# Interface mutations in a minibinder against a DUF6314 protein

The starting design is a 65-residue minibinder that rests its helices and one strand against a DUF6314 domain-containing protein from Pseudomonadota. All structures and binding outcomes here are computed, and none has been measured.

Target sequence: MFKNLLGSWYLKKKISNGFLGEGLVYLKSKKLNNFHYEEKSLIHKKGNGNTISGYQQFDIIENKNFIKFYFLLGDKKNKIYQKFNNNFKENLISWYFCKKDTYKTYLKVINNNLFKIDHLITGPNKRILIQNTYFRSCKNN

Starting design: MSKKKKKEVKKLMEEFLKEFGVKDYKLKFSSEDGGEKLIVELSPDESDNLPPFSFIVAKSKDEEE

Folding the sequences together gives this model.
């Protein structure tokens, strides 16, 4: 899966309650079956001319049986965020549990130029949907 | 950054943090990068509320160019 998604991506984000974002994502191979995801994004809300900068990194380990995303930043560094069973290659779903919150992640590869990763975050004090759509960049680098 | 722009940037960040259920935070303006930006300081317990985002900085669009 991820060996076919290497390179640069334009990212569009939709976040609950009218937050929108755009970003740049780079996927690279570190070694066989080990990939690195890096994201830089700008998030805004309609009617506000200001932005919030977002940044995220994951290491991704993929084999026949699973796809694992590992946190690279913060207090959870080197812990698993999501583990997908590699049984349904077109629509993969995983759950991460932290305290009273549930992080449900959907991974869908449409083709080599288009994929989606969505996060549904639910808990006593939150219900947030983050929709990420990745379009392969036509620009150099 | 003008007093009005600082207020708008702070409001945007506070709305964003509220959506993620973040309650215990401090906001500080910093000028270390040759311009002003709003920095969010989170307690360790609150940092667990933002796993899709590792670092969040709010800036005025007028300050980014």
């Amino acid at each position: 899966m991820f060996k076919n998604l290497l390179g640069s991506w334009y990212l569009k984000k939709k976040i609950s309650n009218g937050f929108l974002g755009e970003g740049l994502v780079y996927l690279k191979s570190k070694k066989l079956n080990n990939f690195h995801y890096e994201e830089k994004s700008l998030i805004h809300k309609k009617g506000n001319g200001n932005t919030i900068s977002g940044y995220q990194q994951f290491d991704i380990i993929e084999n026949k049986n699973f796809i694992k995303f590992y946190f690279l930043l913060g207090d959870k560094k080197n812990k698993i965020y999501q583990k997908f069973n590699n049984n349904f290659k077109e629509n993969l779903i995983s759950w991460y549990f932290c305290k009273k919150d549930t992080y449900k992640t959907y991974l869908k590869v449409i083709n080599n130029n288009l994929f989606k990763i969505d996060h549904l975050i639910t808990g006593p004090n939150k219900r947030i949907l983050i929709q990420n759509t990745y379009f392969r960049s036509c620009k150099n680098n | 950054m003008s007093k009005k722009k600082k207020k708008e940037v702070k409001k945007l960040m506070e709305e964003f943090l509220k959506e993620f259920g973040v309650k215990d935070y401090k906001l500080k303006f910093s000028s270390e990068d040759g311009g002003e930006k709003l920095i969010v300081e989170l307690s360790p317990d609150e940092s667990d509320n933002l796993p899709p985002f590792s670092f969040i900085v709010a800036k005025s669009k007028d300050e980014e160019e």

Binder helix 1 lays L12, M13 and F16 on target I52, while its F20 meets target I128 and I130. Helix 2 runs past target K99, Y103 and K126, and strand 3 pairs with the backbone of target T51 and S53. Mutations always refer to the binder.

## The helices and the paired strand

The first candidate, E19L/F55P, outperforms the start in silico. In helix 1, glutamate hydrogen-bonds to target N17, whereas leucine lies against target S16, N17, F19 and I128, a partly hydrophobic patch that plausibly prefers a nonpolar partner. In the loop before strand 3, proline rests on target Y55, which phenylalanine only grazes. Both mutations are kept.

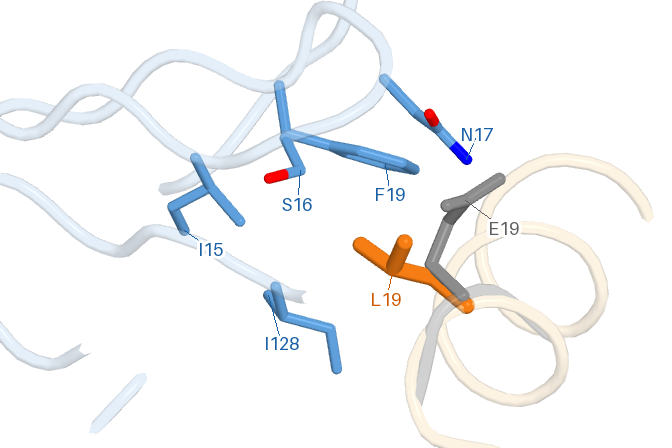
E19L (old side chain gray, new orange) beside target S16, N17, F19 and I128 (blue). Dashes in these pictures mark polar contacts in a single prediction; some don't hold up in repeat predictions, and the text doesn't count them.

With P51A/V57T/E64Q, the modelled interface improves. In helix 2, alanine exchanges proline's contact with target I130 for one with target Y103 and a backbone hydrogen bond to target Q56. Threonine, β-branched like valine, preserves strand pairing with target S53, and glutamine adds a hydrogen bond to target T51. All three carry forward, their contributions unresolved.

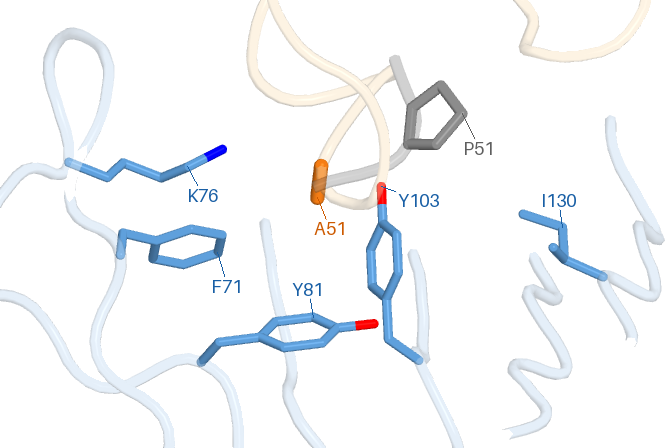
P51A with target F71, K76, Y81, Y103 and I130.

G35V/L42M/K59R performs about as well as the running best in silico. Binder loop positions 35 and 42 have no lasting contact with the target before or after. Position 59 bonds to target T51 through the backbone, which lysine and arginine offer equally. The candidate is not adopted.

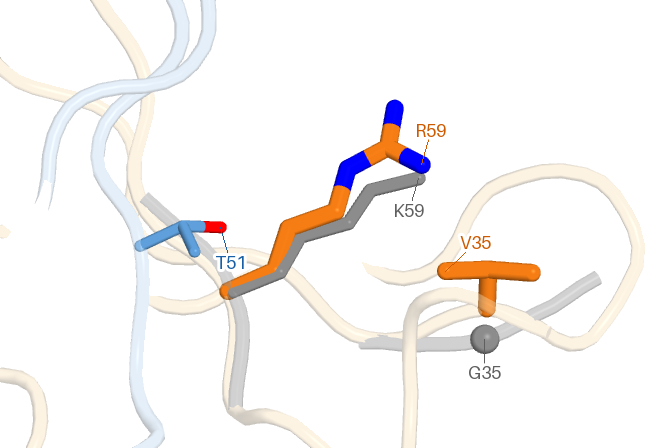
K59R and G35V, shown with target T51.

D48F/P52K brings a large predicted loss and is discarded. In helix 2, phenylalanine touches target K76, Y96 and C98 but cannot replace aspartate's salt bridges to target K76 and K99. Lysine gives up proline's contacts with target I121 and I130 and lies among target F71, Y81, Y96 and Y103. Lost charge pairing and a partly buried charge could both contribute.

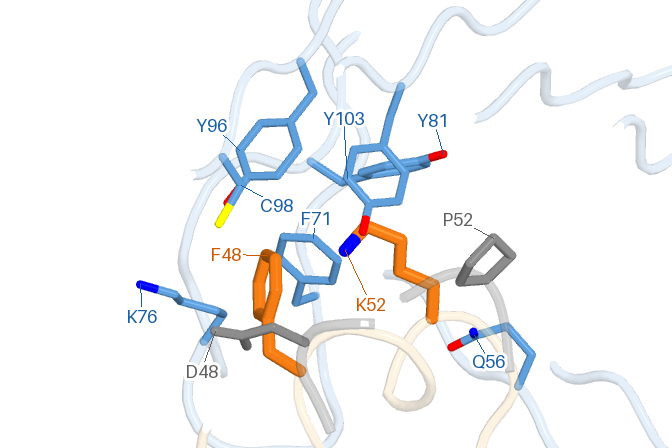
P52K and D48F with target Q56, F71, K76, Y81, Y96, C98 and Y103.

S30E/S54G/K59R yields a predicted gain and becomes the running best. Glycine loses serine's backbone bond to target Y55, but binder F53 takes it up, and binder I56 gains contact with target I52. A more flexible loop may let these neighbours settle. Position 30 stays off the interface and position 59 keeps its strand pairing, so glycine is a plausible, though unisolated, cause.

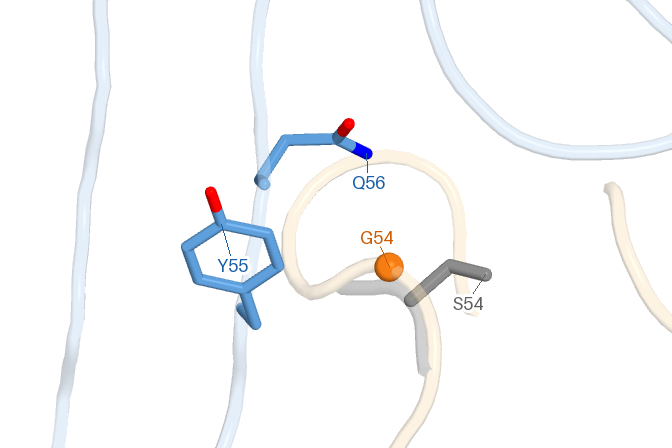
S54G beside target Y55 and Q56.

## Around target I52 and the flanking patches

L12S/I56V underperforms the running best in silico and is dropped. Leucine in helix 1 covers target K45, N50, T51 and I52, whereas serine only hydrogen-bonds to target N48. Valine in strand 3 still reaches target I52 with a smaller side chain. Both changes remove nonpolar surface, probably leaving that isoleucine less well covered.

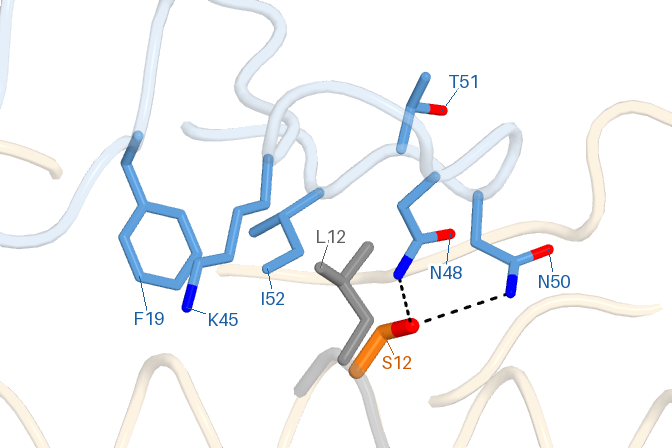
L12S with target F19, K45, N48, N50, T51 and I52.

Under D48W/A58F/Q64H, the modelled interface deteriorates sharply. Tryptophan spreads across target F71, Y81, Y96 and Y103 but forfeits aspartate's salt bridge to target K76. In strand 3, phenylalanine meets target N50 and T51 in place of alanine's partner, target I52, and histidine finds no stable contact. Added aromatic surface apparently cannot compensate for what is lost, and the running best stands.

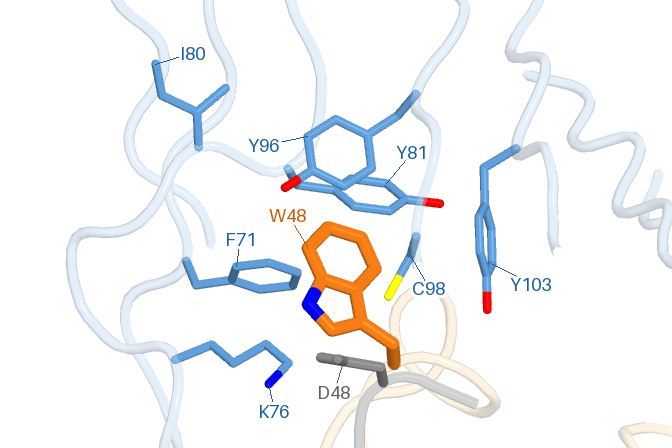
D48W among target F71, K76, Y81, Y96, C98 and Y103.

V9K/L19D/T57N underperforms by a wide margin in silico and is set aside. Aspartate hydrogen-bonds to target N17 but abandons leucine's contacts with target S16, F19 and I128, much like the original glutamate. Lysine retains contact with target N50, and asparagine still pairs with target S53. Uncovering the hydrophobic patch is a likely cost, as is asparagine's lower strand propensity.

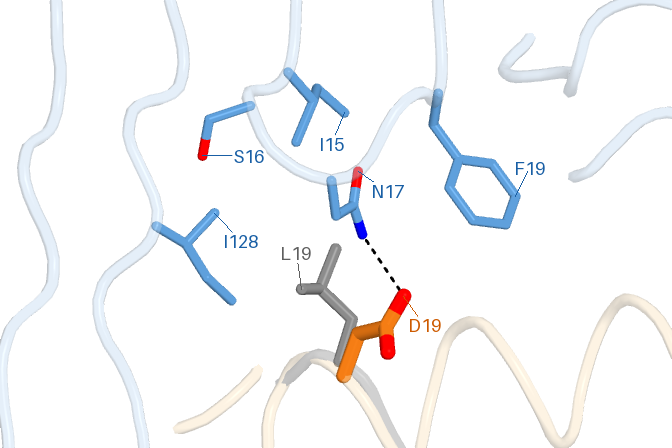
L19D beside target S16, N17, F19 and I128.

For E8H/G54L/T57K, the result is a large predicted loss. Histidine in helix 1 stays peripheral, and leucine, like glycine, only skims target Y55 and Q56. Lysine loses threonine's backbone pairing with target S53, while binder F20 and F53 separate from target I15. A less flexible loop and a loosened strand may together shift the binder. None of these mutations is retained.

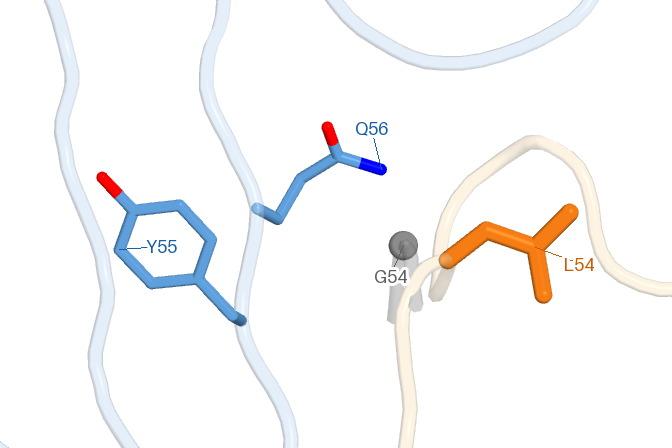
G54L beside target Y55 and Q56.

## The ends of helix 1 and the face of helix 2

F20N/D45E/K61E outperforms the running best in silico and replaces it. Asparagine keeps contact with target I128 but gives up phenylalanine's contacts with target I15, I130 and K126. The glutamates preserve backbone bonds to target K99 and N50. Elsewhere, binder L12 reaches target F19 and binder K23 reaches target N125. Added negative charge may suit this lysine-rich target, but the contacts do not clearly explain the gain.

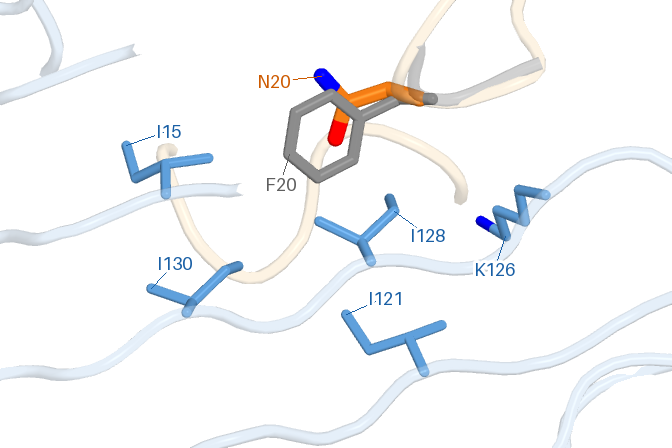
F20N with target I15, I121, K126, I128 and I130.

E8S/P44V/E45D leaves the modelled interface about level. Serine hydrogen-bonds to target N48 and N50, where glutamate makes little contact. Valine, like proline, rests on target D75, and aspartate adds a salt bridge to target K99. Binder L12 meanwhile loses target F19 and K45, perhaps offsetting the new polar bonds. The running best is unchanged.

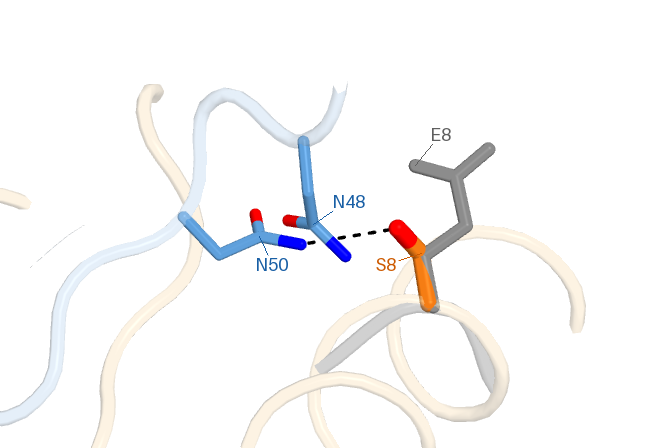
E8S beside target N48 and N50.

A large predicted loss follows from E8A/N49E/I56S, which is not kept. In helix 2, glutamate turns asparagine's hydrogen bond with target K126 into a salt bridge, but also approaches the like charge of target D101. Serine scarcely reaches target I52 and S53, which isoleucine covers, and alanine remains peripheral. Repulsion and lost hydrophobic packing are both plausible causes.

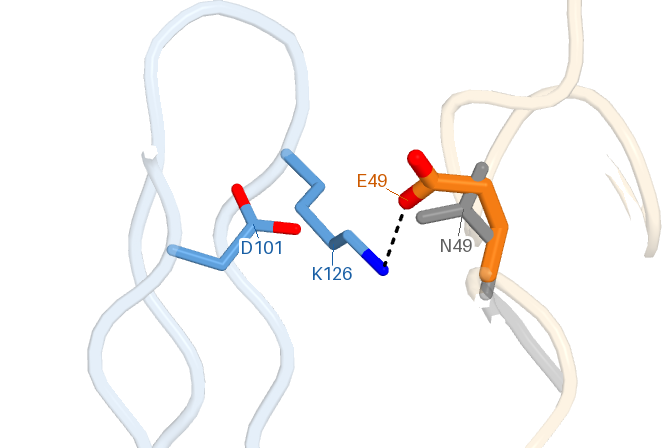
N49E with target D101 and K126.

P52Y/F53W/Q64N gives neither a clear predicted gain nor a loss. Tyrosine trades proline's contact with target Y103 for target Y81 and hydrogen bonds to target H119 and N132. Tryptophan keeps phenylalanine's hydrophobic partners and adds target K13, but loses the backbone bond to target Y55. Position 64 stays free. These exchanges may cancel, and the running best remains.

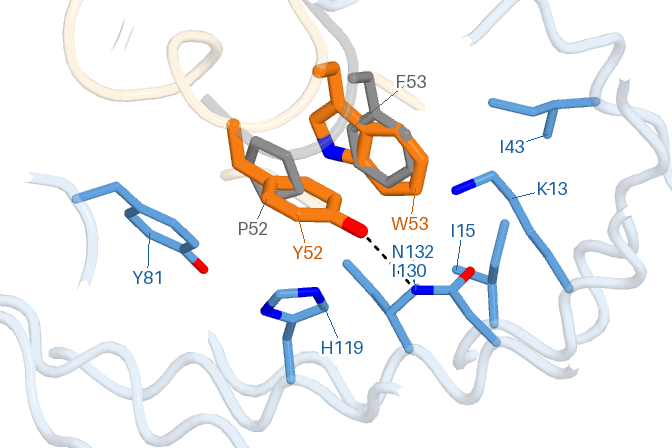
F53W and P52Y with target K13, I15, I43, Y81, H119, I130 and N132.

With N20F/A51L/R59K, the modelled interface deteriorates, and the candidate is dropped. Phenylalanine recovers its contacts with target I15, I130 and K126. Leucine keeps alanine's contacts and adds target K76, C98 and Y103, while lysine preserves strand pairing. Binder D48 loses contact with target K76, so crowding by leucine is possible, although the reversions could also matter.

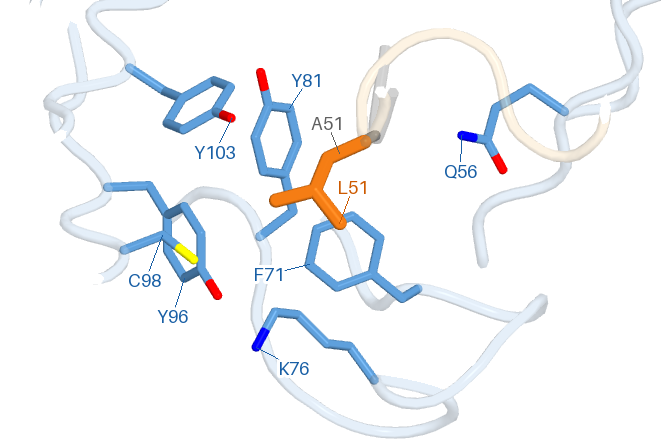
A51L among target Q56, F71, K76, C98 and Y103.

N49S/P52V/A58M underperforms heavily in silico and is not carried forward. Serine retains the hydrogen bond to target K126, and valine exchanges proline's contact with target Y103 for target H119 and Q56. Methionine extends beyond target I52 onto target T51, while backbone pairing with target T51 and Y55 disappears. Bulk at binder position 58 may pry the strand away, consistent with the earlier phenylalanine candidate.

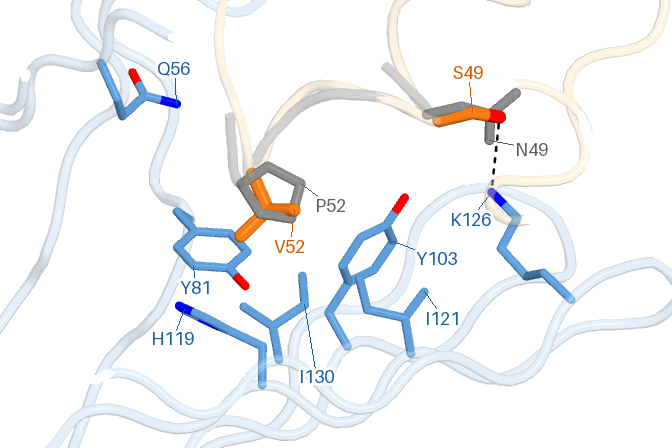
P52V and N49S with target Q56, Y103, H119, K126 and I130.

L19F/N49Y/G54D produces a large predicted loss and is rejected. In the running best, leucine covers target F19 and I128, asparagine bonds to target K126, and glycine lies near target Y55. The mutated binder cannot be placed reliably on the target, so no new contacts are available to explain the result.

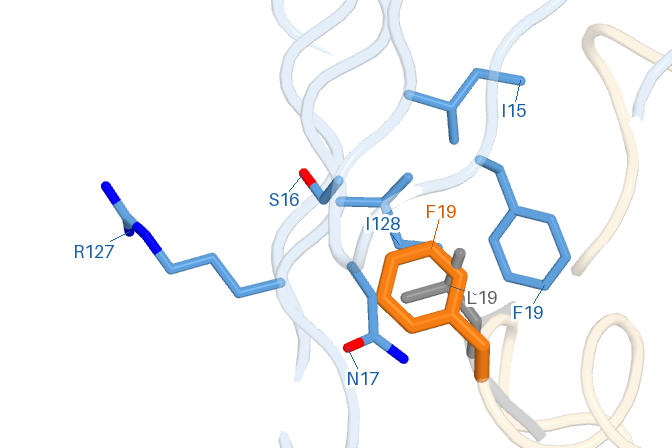
L19F with target I15, S16, N17, F19, R127 and I128.

## The whole interface

The best design carries E19L/F20N/S30E/D45E/P51A/S54G/F55P/V57T/K59R/K61E/E64Q. It far outperforms the start in silico, and its interface is predicted with confidence.

Final design: MSKKKKKEVKKLMEEFLKLNGVKDYKLKFESEDGGEKLIVELSPEESDNLAPFGPITARSEDEQE

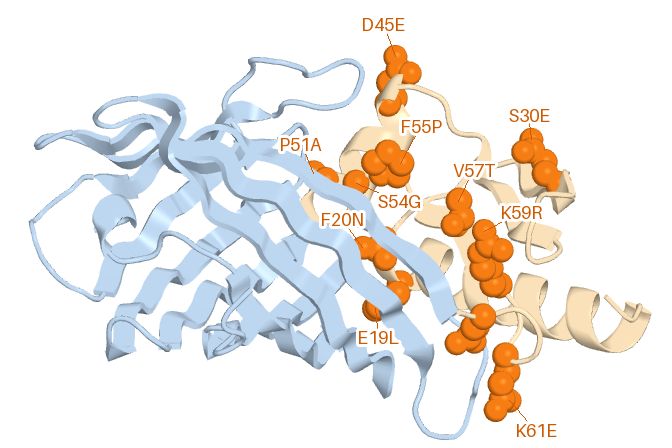
The final complex, with the target pale blue, the binder pale orange and side chains that differ from the start as orange spheres.

Because mutations are tested in groups, preferences at single positions are inferences. On helix 1, the predictions favor nonpolar cover for target F19, I52 and I128, supplied by binder L12, F16 and L19, with asparagine sufficient at position 20. On helix 2, they favor binder D48 near target K76 and K99, a neutral N49 beside target K126, a small residue at binder position 51, and binder P52 and F53 against target I130. Tyrosine and tryptophan together are tolerated at those last two positions.

In the binder's loop and strand 3, the predictions favor G54 and P55, followed by a hydrophobic I56, a β-branched T57 and a small A58, with backbone pairing to target T51, S53 and Y55 intact. They disfavor aromatics at binder position 48, bulk at 54 or 58, small polar replacements at 12 or 56, and acids at 19 or 49. Larger side chains that touch more of the target bring no predicted gain when salt bridges or strand pairing are lost alongside them.